Mutating a nanobody against a bacterial DUF3768 protein

The target is a bacterial protein containing a DUF3768 domain. The site is a set of beta strands bordered by loops and helices, where aromatic and aliphatic side chains lie beside charged ones. Every structure and binding outcome described here comes from computational prediction, not measurement.

Target sequence: MASRGEDTCARNSDRQAQIRALNDRLRTVHRGGQMAATQGVCSLGIGVVPLILKAVSEFSDFTPDNDPYGEHDFGALWVEGHHVYWKVDYYDRNLIYGSPDPANPEVTTRVLTIMLASEY

Starting nanobody sequence: QGQLVESGGGLVQPGGSLRLSCADAGSSSSIQAMAWYRQAPGKERELVARIIGVDIKGYADFVKGRFTISRDNAKSTLYLQMNSLKPEDTAMYYCARELSFRGRQYDYWGQGTRVTVSA

Predicted complex (target, then binder):
């Protein structure tokens, strides 16, 4: 029976993969957290907002430069002539402080926010 | 420039109500999150309530249902309805724009409005 050795790098990679999976689920299928949009995004109109949501759900351009920890927690893209940012934040269950453990959905309120690049 | 302007503070008796307003004239309508903080003399500033995007709201435990944060999107105005006020609520109340990126907070603050709750 082989015992599994633990080291900091291996545990960090497993944790990052857990966070990434939770973030990807929220972004792609809108589950496991809350979706928010800024007033500027909402003001683009009923015809544009669904296109932005679709483009964010299909986003896949993660690189070591823009996603150095592999969490898939931020992206930028152009949609219908608008420069859009999205990001995932990890709050506690009351939305007051940061999550004590972003890999644990029982103690985390995960919020994906979509905003215009000009707001950032 | 400090373009968050709070108003609506004042002197009120225990059990009374106040509605604080925060006009965000210099920001686009697209700010990620806004919040109300308060600071009593000799104490650290503490979060009272937060609104994320247009409608996701959080409240500090001490609020206990007495306060309601809201936003009028047409007027770019943030509100805090404060009911059942107690002397412990006496503080300077600040409106803030909040932006976080990769675990870092980038907050911008107004000048504050004073709330005094006393008999």
């Amino acid at each position: 029976m082989a015992s599994r050795g633990e080291d900091t790098c291996a545990r960090n990679s497993d944790r990052q993969a857990q966070i990434r999976a939770l973030n990807d689920r929220l972004r792609t299928v809108h589950r496991g957290g809350q979706m928010a949009a800024t007033q500027g995004v909402c003001s683009l109109g009923i015809g544009v907002v669904p296109l932005i949501l679709k483009a964010v759900s299909e986003f896949s351009d993660f690189t070591p430069d823009n996603d150095p920890y592999g969490e898939h927690d931020f992206g930028a893209l152009w949609v219908e002539g608008h420069h859009v940012y999205w990001k995932v934040d990890y709050y506690d269950r009351n939305l007051i402080y940061g999550s004590p453990d972003p890999a644990n959905p029982e103690v985390t309120t995960r919020v994906l926010t979509i905003m215009l690049a000009s707001e950032y | 420039q400090g373009q968050l302007v709070e108003s609506g503070g004042g002197l009120v008796q225990p059990g009374g109500s106040l509605r604080l307003s925060c006009a965000d004239a210099g920001s686009s309508s697209s700010i990620q999150a806004m919040a109300w903080y308060r600071q009593a003399p000799g104490k650290e500033r503490e979060l009272v309530a937060r609104i994320i995007g247009v409608d996701i709201k959080g409240y500090a435990d001490f609020v206990k249902g007495r306060f309601t944060i809201s936003r009028d999107n047409a007027k770019s105005t943030l509100y805090l309805q404060m009911n059942s006020l107690k002397p412990e609520d006496t503080a300077m109340y600040y409106c803030a724009r909040e932006l976080s990126f990769r675990g870092r907070q980038y907050d911008y603050w107004g000048q504050g409005t004073r709330v005094t709750v006393s008999a």

Residues are numbered sequentially along each chain, without an antibody numbering scheme. Each round mutates the nanobody and compares it with the baseline, the best design so far. Mutations carry forward only when they produce a new baseline.

Round 1 tries Val54Leu in CDR2. The valine rests against target Thr38 and Gln39, and its backbone hydrogen-bonds to that of target Ala37. Predicted binding is weaker, and the variant cannot be placed reliably on the target. Valine's compact, beta-branched shape may suit this backbone pairing better than the longer leucine.

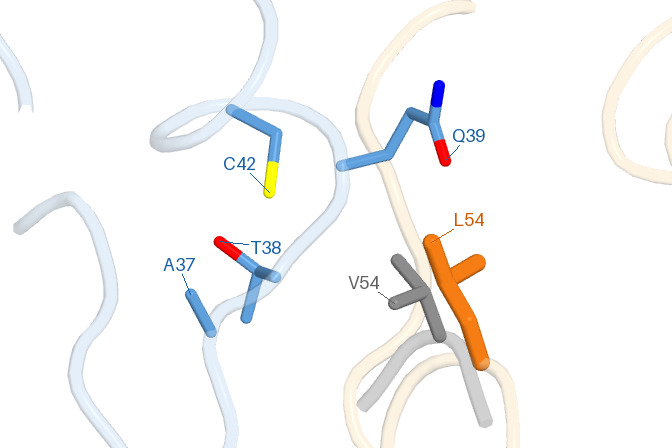
Val54Leu, with the old side chain in gray, the new one in orange, and target Ala37, Thr38, Gln39 and Cys42 in blue. Each close-up shows one of several predicted models, with close polar atoms joined by dashes; the text follows the consensus of the predictions, so the two can differ.

Round 2 makes Arg102Tyr in CDR3, where arginine lies against target Phe74 and hydrogen-bonds to the backbone of target Asn66. The mutation is predicted to be harmful. No dependable pose emerges, but a rigid ring may be unable to copy arginine's flexible reach.

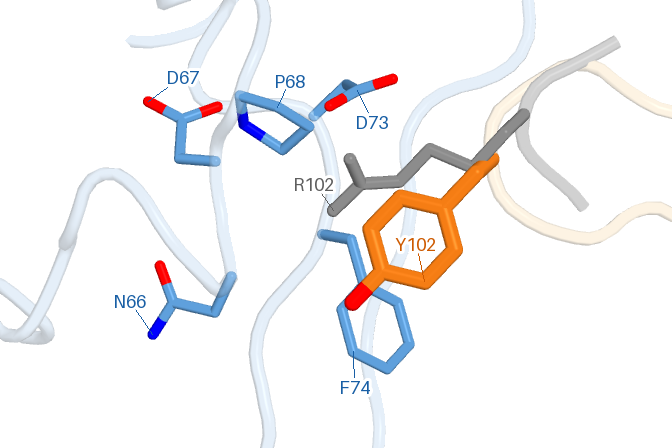
Arg102Tyr near target Asn66, Asp73 and Phe74.

Round 3 changes the neighboring residue with Phe101Leu. The phenylalanine contacts target Phe74 and Tyr120. Predicted binding is improved, and this design becomes the baseline. Leucine keeps both partners and adds target Tyr85, although binder Arg102 loses its bond to target Asn66. A smaller, nonplanar hydrophobic side chain probably fits more easily among these rings.

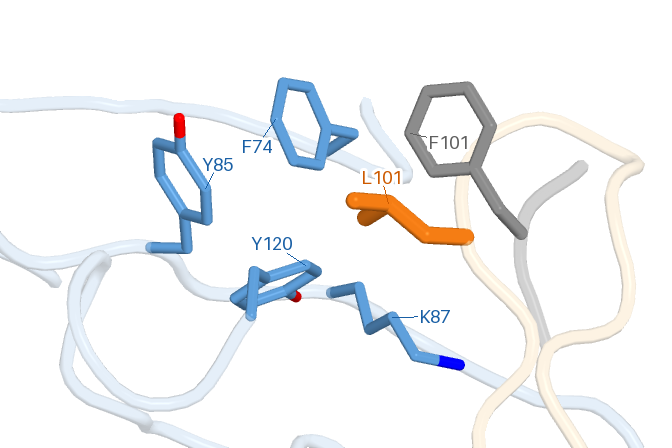
Phe101Leu among target Phe74, Tyr85, Lys87 and Tyr120.

Round 4 pairs Ile52Met with Tyr59Thr in CDR2. The isoleucine sits against target Tyr91 and Val111, while the tyrosine grazes target Asn94 and Ile96. The pair scores far below the baseline and yields no convincing complex. Methionine's flexibility or the loss of the tyrosine ring could be responsible.

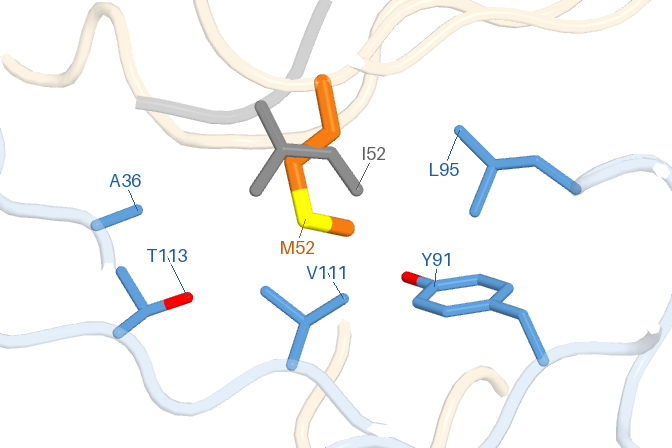
Ile52Met near target Tyr91, Leu95 and Val111.

Round 5 combines Gln32Asn in CDR1 with Ile52Tyr. The glutamine hydrogen-bonds to target Lys87 and Asp89 and touches Thr113; the isoleucine meets target Tyr91 and Val111. Predicted binding is much weaker, with no trustworthy pose. Asparagine may fall short of the charged partners, or tyrosine may crowd the hydrophobic patch.

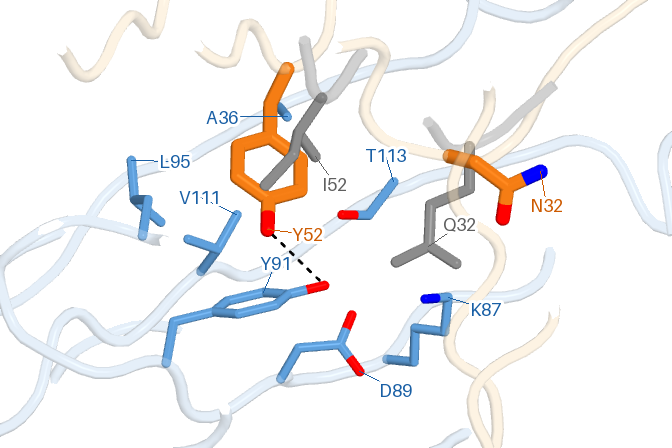
Gln32Asn and Ile52Tyr with target Lys87, Asp89, Tyr91 and Val111.

Round 6 tests Gln32Ala alone, removing the amide that bonds to target Lys87 and Asp89. It comes out behind in the prediction. Alanine makes no lasting contact, and the hydrogen bonds from binder Val54 to target Ala37 and binder Asp61 to target Asn94 also disappear. The glutamine may therefore help seat the wider interface.

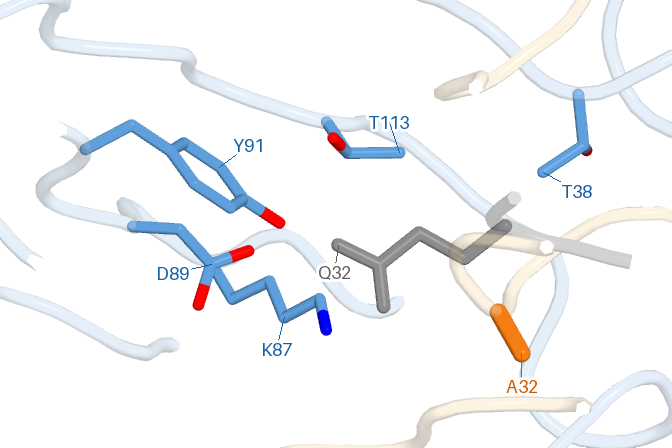
Gln32Ala facing target Lys87, Asp89 and Thr113.

Round 7 introduces Gln105Val at a CDR3 position that has no consistent contact with the target. Predicted binding is sharply reduced, and the nanobody's placement becomes uncertain. Contacts do not explain this; an effect on the loop's shape is one possibility.

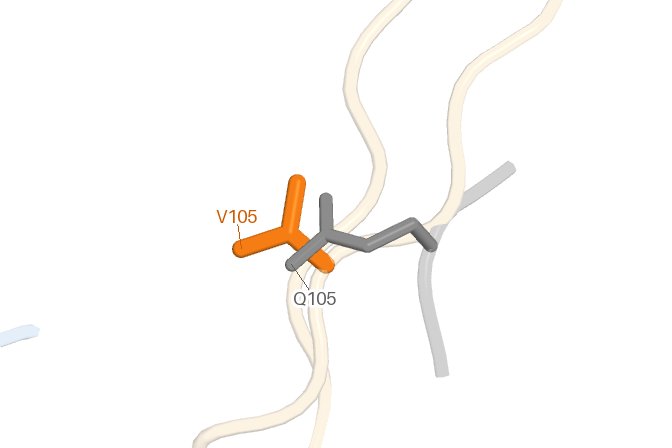
Gln105Val, with no target residue close enough to draw.

Round 8 replaces the same noncontacting glutamine through Gln105Asp. The variant scores below the baseline. Aspartate also stays clear of the target. Binder Arg102 gains a salt bridge to target Asp73, but binder Gln32 and Ser100 lose their hydrogen bonds to the target. The added charge may rearrange CDR3 at the expense of those bonds.

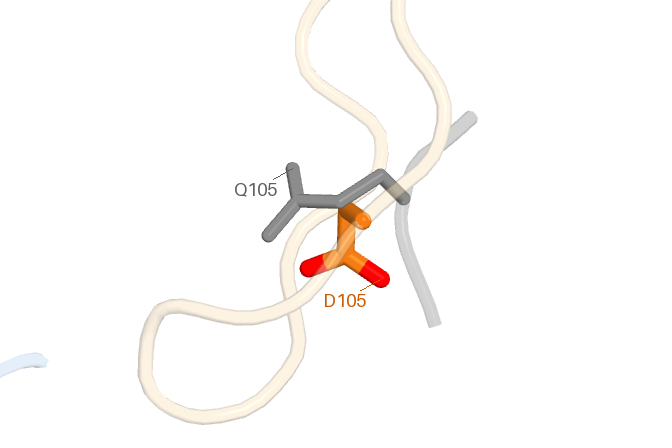
Gln105Asp, shown without any nearby target residue.

Round 9 brings Gly53Ile and Tyr59Leu into CDR2. The glycine lightly brushes target Ala36, Ala37 and Thr38, as the tyrosine does target Asn94 and Ile96. Together they are predicted to be very harmful, leaving no reliable pose. There may be little room for a side chain at the glycine, though neither mutation is tested alone.

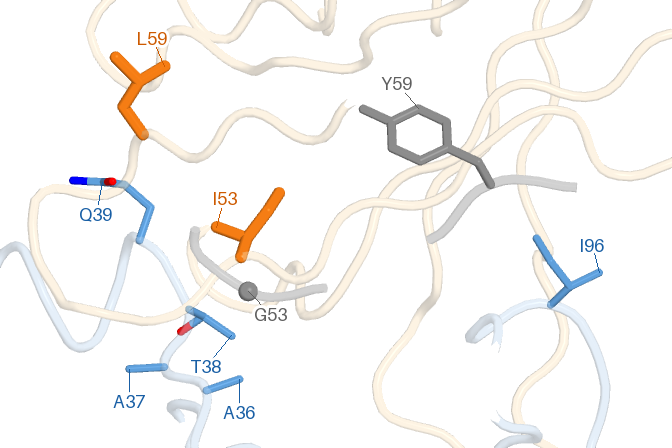
Gly53Ile and Tyr59Leu laid onto the earlier design's pose, near target Ala36, Ala37, Thr38 and Ile96.

Round 10 alters CDR3 with Leu99Ala and Arg102Ile. The leucine leans on target Tyr120 and the arginine on target Phe74. This variant comes out far behind in the prediction. Its pose is unresolved, but shortening both side chains plausibly removes packing against the aromatic patch.

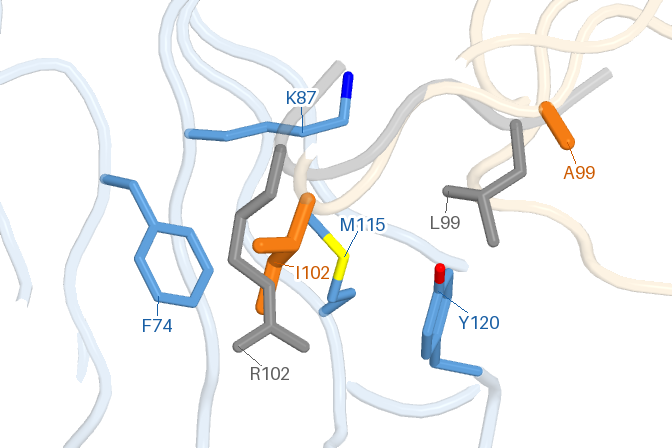
Leu99Ala and Arg102Ile with target Phe74, Lys87, Met115 and Tyr120.

Round 11 joins Val54Ile to Leu101Gly. In the baseline, the valine pairs with the backbone of target Ala37 and touches Gln39 and Cys42, while the leucine meets target Phe74, Tyr85 and Tyr120. Predicted binding is greatly reduced, without a credible pose. Glycine would leave those rings uncovered and loosen CDR3, and the larger isoleucine may add crowding.

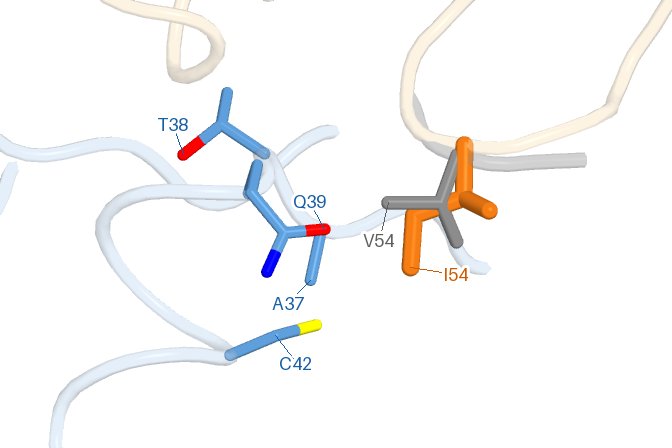
Val54Ile beside target Ala37, Thr38, Gln39 and Cys42.

Round 12 tries Ile56Ser and Leu101Trp. The CDR2 isoleucine contacts target Gln34 and Ala36, and the leucine occupies the aromatic patch. The design scores well below the baseline and has no clear placement. Serine may give up useful hydrophobic contact, tryptophan may be too bulky, or both.

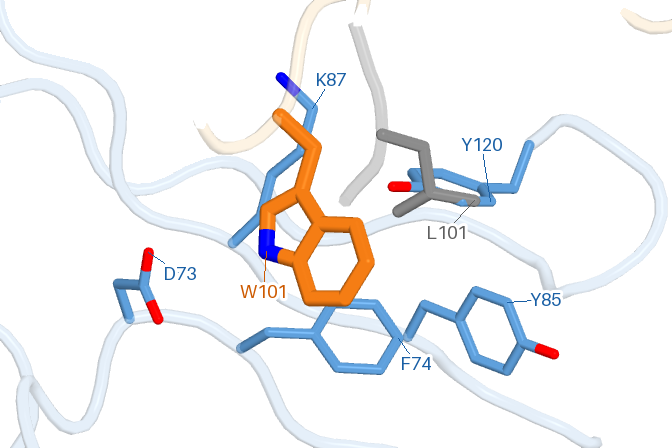
Leu101Trp among target Phe74, Tyr85 and Tyr120.

Round 13 combines Ser29Phe in CDR1 with Leu101Ile. The serine only skims target Gly40 and Glu119; the leucine lies against target Phe74, Tyr85 and Tyr120. Predicted binding is weaker, and the pose is uncertain. Either the added ring or isoleucine's branching close to the backbone could disturb the fit.

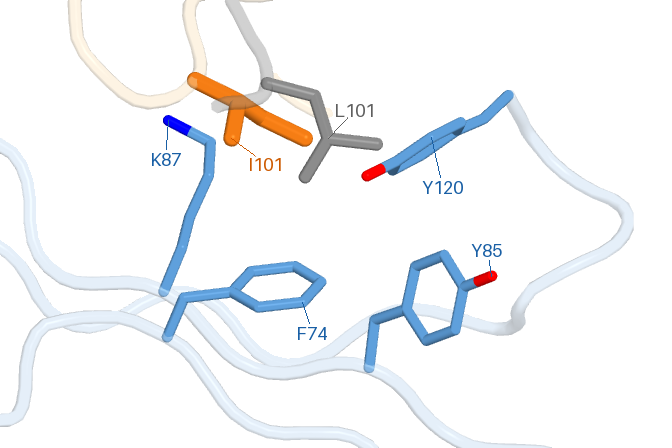
Leu101Ile with target Phe74, Tyr85, Lys87 and Tyr120.

Round 14 makes Ile52Trp and Gly58Val. The isoleucine touches target Tyr91 and Val111, and the glycine has glancing contact with target Asn94, Leu95 and Ile96. The pair is predicted to be strongly harmful. No dependable complex results, perhaps because both mutations add bulk where CDR2 already lies near the target.

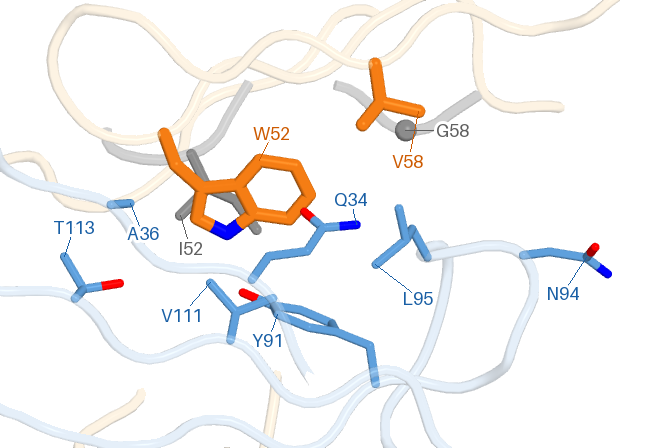
Ile52Trp and Gly58Val near target Tyr91, Asn94, Leu95 and Val111.

Round 15 pairs Ile56Leu with Leu101Val. The isoleucine rests on target Gln34 and Ala36, the leucine on the aromatic patch. Predicted binding is essentially unchanged, so the baseline stays. Binder Leu56 keeps the old partners and reaches target Leu95 and Val111, whereas binder Val101 hardly reaches target Tyr120. Several hydrogen bonds also shift. A packing gain at one position may offset a loss at the other.

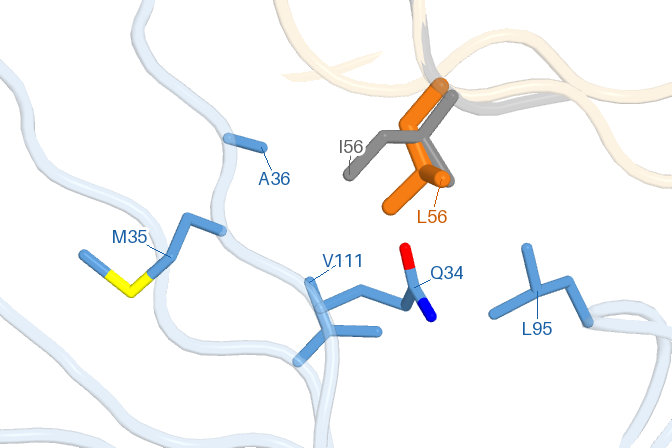
Ile56Leu beside target Gln34, Ala36, Leu95 and Val111.

Round 16 tests Gln32Arg, replacing the hydrogen-bond partner of target Lys87 and Asp89. It scores below the baseline. Arginine merely grazes target Glu119, binder Ser100 loses its backbone bond to target Lys87, and binder Leu99 leaves target Tyr120. A long, positive side chain probably fits poorly beside the lysine.

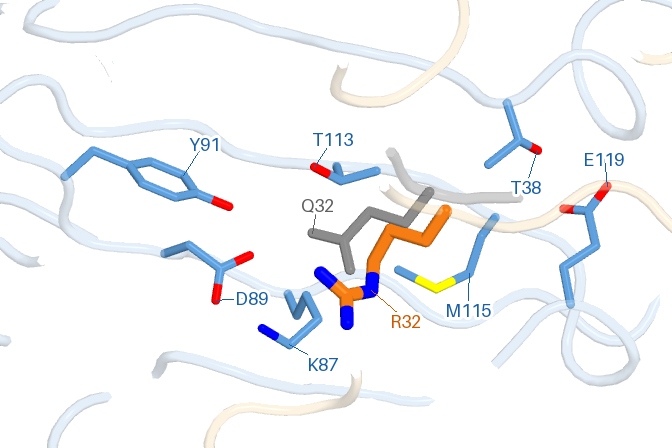
Gln32Arg near target Lys87, Asp89 and Glu119.

Round 17 introduces Ile31Leu and Ser100Lys. The CDR1 isoleucine makes slight contact with target Thr38, and the CDR3 serine bonds through its backbone to target Lys87. Predicted binding is reduced. Both new residues retain those contacts, but binder Gln32 loses its bond to target Lys87, as does binder Val54 to target Ala37. Extra positive charge near the target lysine could be the cause, although the leucine may contribute.

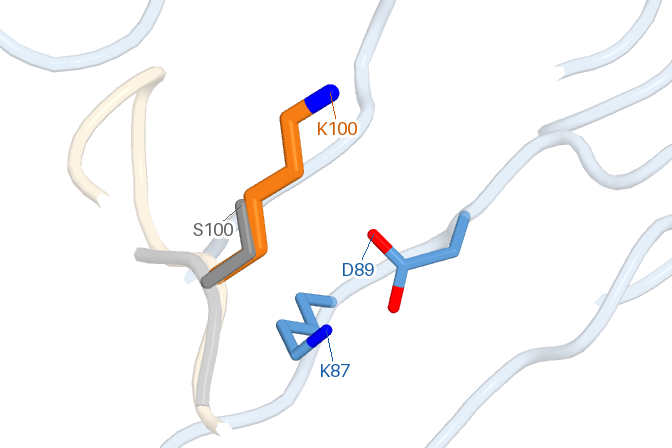
Ser100Lys with target Lys87 and Asp89.

Round 18 combines Ile31Ser with Ile56Leu. The first isoleucine brushes target Thr38, and the second contacts target Gln34 and Ala36. Predicted binding is much stronger, and both mutations enter the baseline. Binder Ser31 still only brushes target Thr38, while binder Leu56 lies against target Gln34, Leu95 and Val111. Binder Ser100 gains a side-chain hydrogen bond to target Lys87, and binder Gln32 trades target Asp89 and Thr113 for Met115. Leucine's shape seems to suit the hydrophobic patch, as in round 15, and this time binder Leu101 is retained. The serine may also help CDR1 settle, so neither mutation can take sole credit.

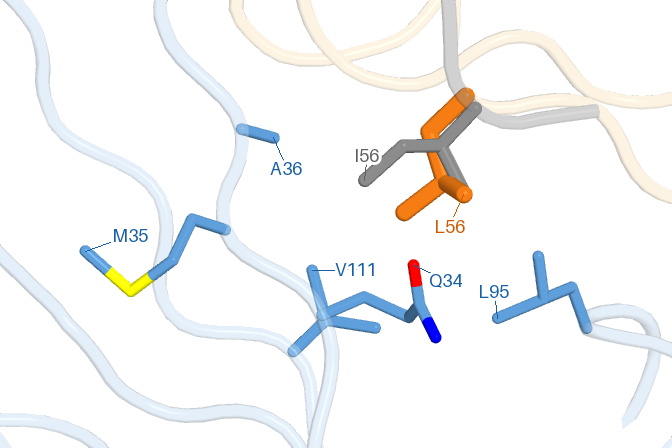
Ile56Leu with target Gln34, Ala36, Leu95 and Val111.

Round 19 repeats Gln105Val on the new baseline, where the glutamine still has no regular target partner. The variant comes out behind in the prediction. Valine makes no lasting contact either, and binder Ser100 loses its side-chain bond to target Lys87, again suggesting an indirect effect through CDR3.

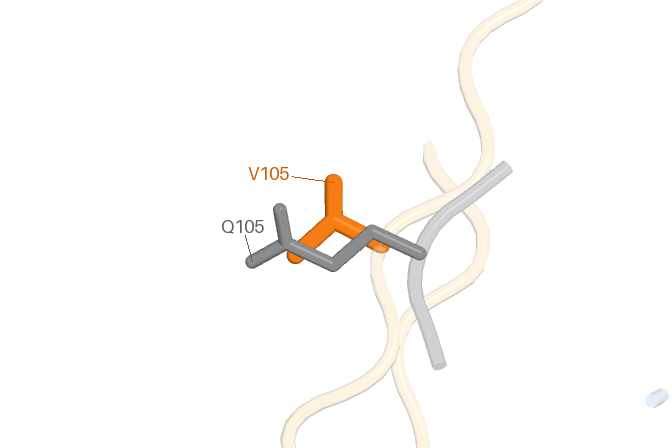
Gln105Val, with no target residue within drawing distance.

The best design is that of round 18, carrying Ile31Ser, Ile56Leu and Phe101Leu. It scores far above the starting nanobody, and its interface is predicted with moderate confidence.

Final sequence: QGQLVESGGGLVQPGGSLRLSCADAGSSSSSQAMAWYRQAPGKERELVARIIGVDLKGYADFVKGRFTISRDNAKSTLYLQMNSLKPEDTAMYYCARELSLRGRQYDYWGQGTRVTVSA

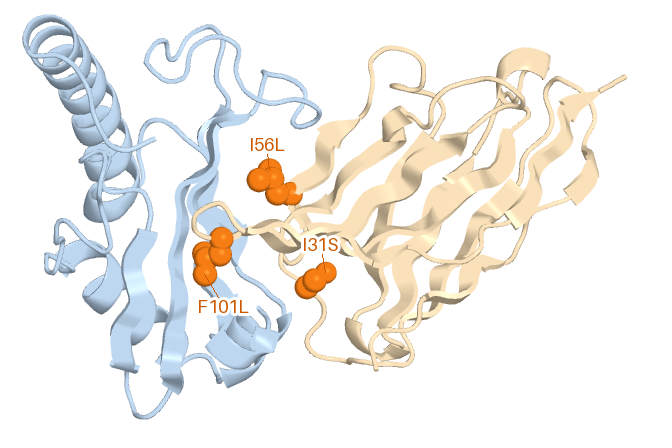
The whole final complex, with the target in pale blue, the nanobody in pale orange, and the Ile31Ser, Ile56Leu and Phe101Leu side chains as orange spheres.

For this target, the predictions favor medium-sized aliphatic side chains on the hydrophobic patches. Binder Leu101 fits among target Phe74, Tyr85 and Tyr120, and is the only gain shown by a single mutation. Binder Leu56, favored together with Ser31, covers target Leu95 and Val111, while binder Ile52 meets target Tyr91. A compact valine at binder position 54 suits the backbone pairing with target Ala37.

Around target Lys87, the predictions favor neutral hydrogen-bonding partners, namely binder Gln32 and Ser100. They also favor keeping binder Arg102 against target Phe74, and binder Gln105 despite its lack of steady contact. Binder Leu47, Arg50, Tyr59 and Asp61 hold the target loop from Asn94 to Ile96, and binder Asn73 bonds to target Gln39, though none is tested individually.

The predictions argue against shortening binder Gln32, lengthening Val54 or placing positive charge beside target Lys87. On the less certain evidence of paired mutations, they also discourage extra bulk at binder positions 52, 53 and 58, and very small or very large residues at position 101.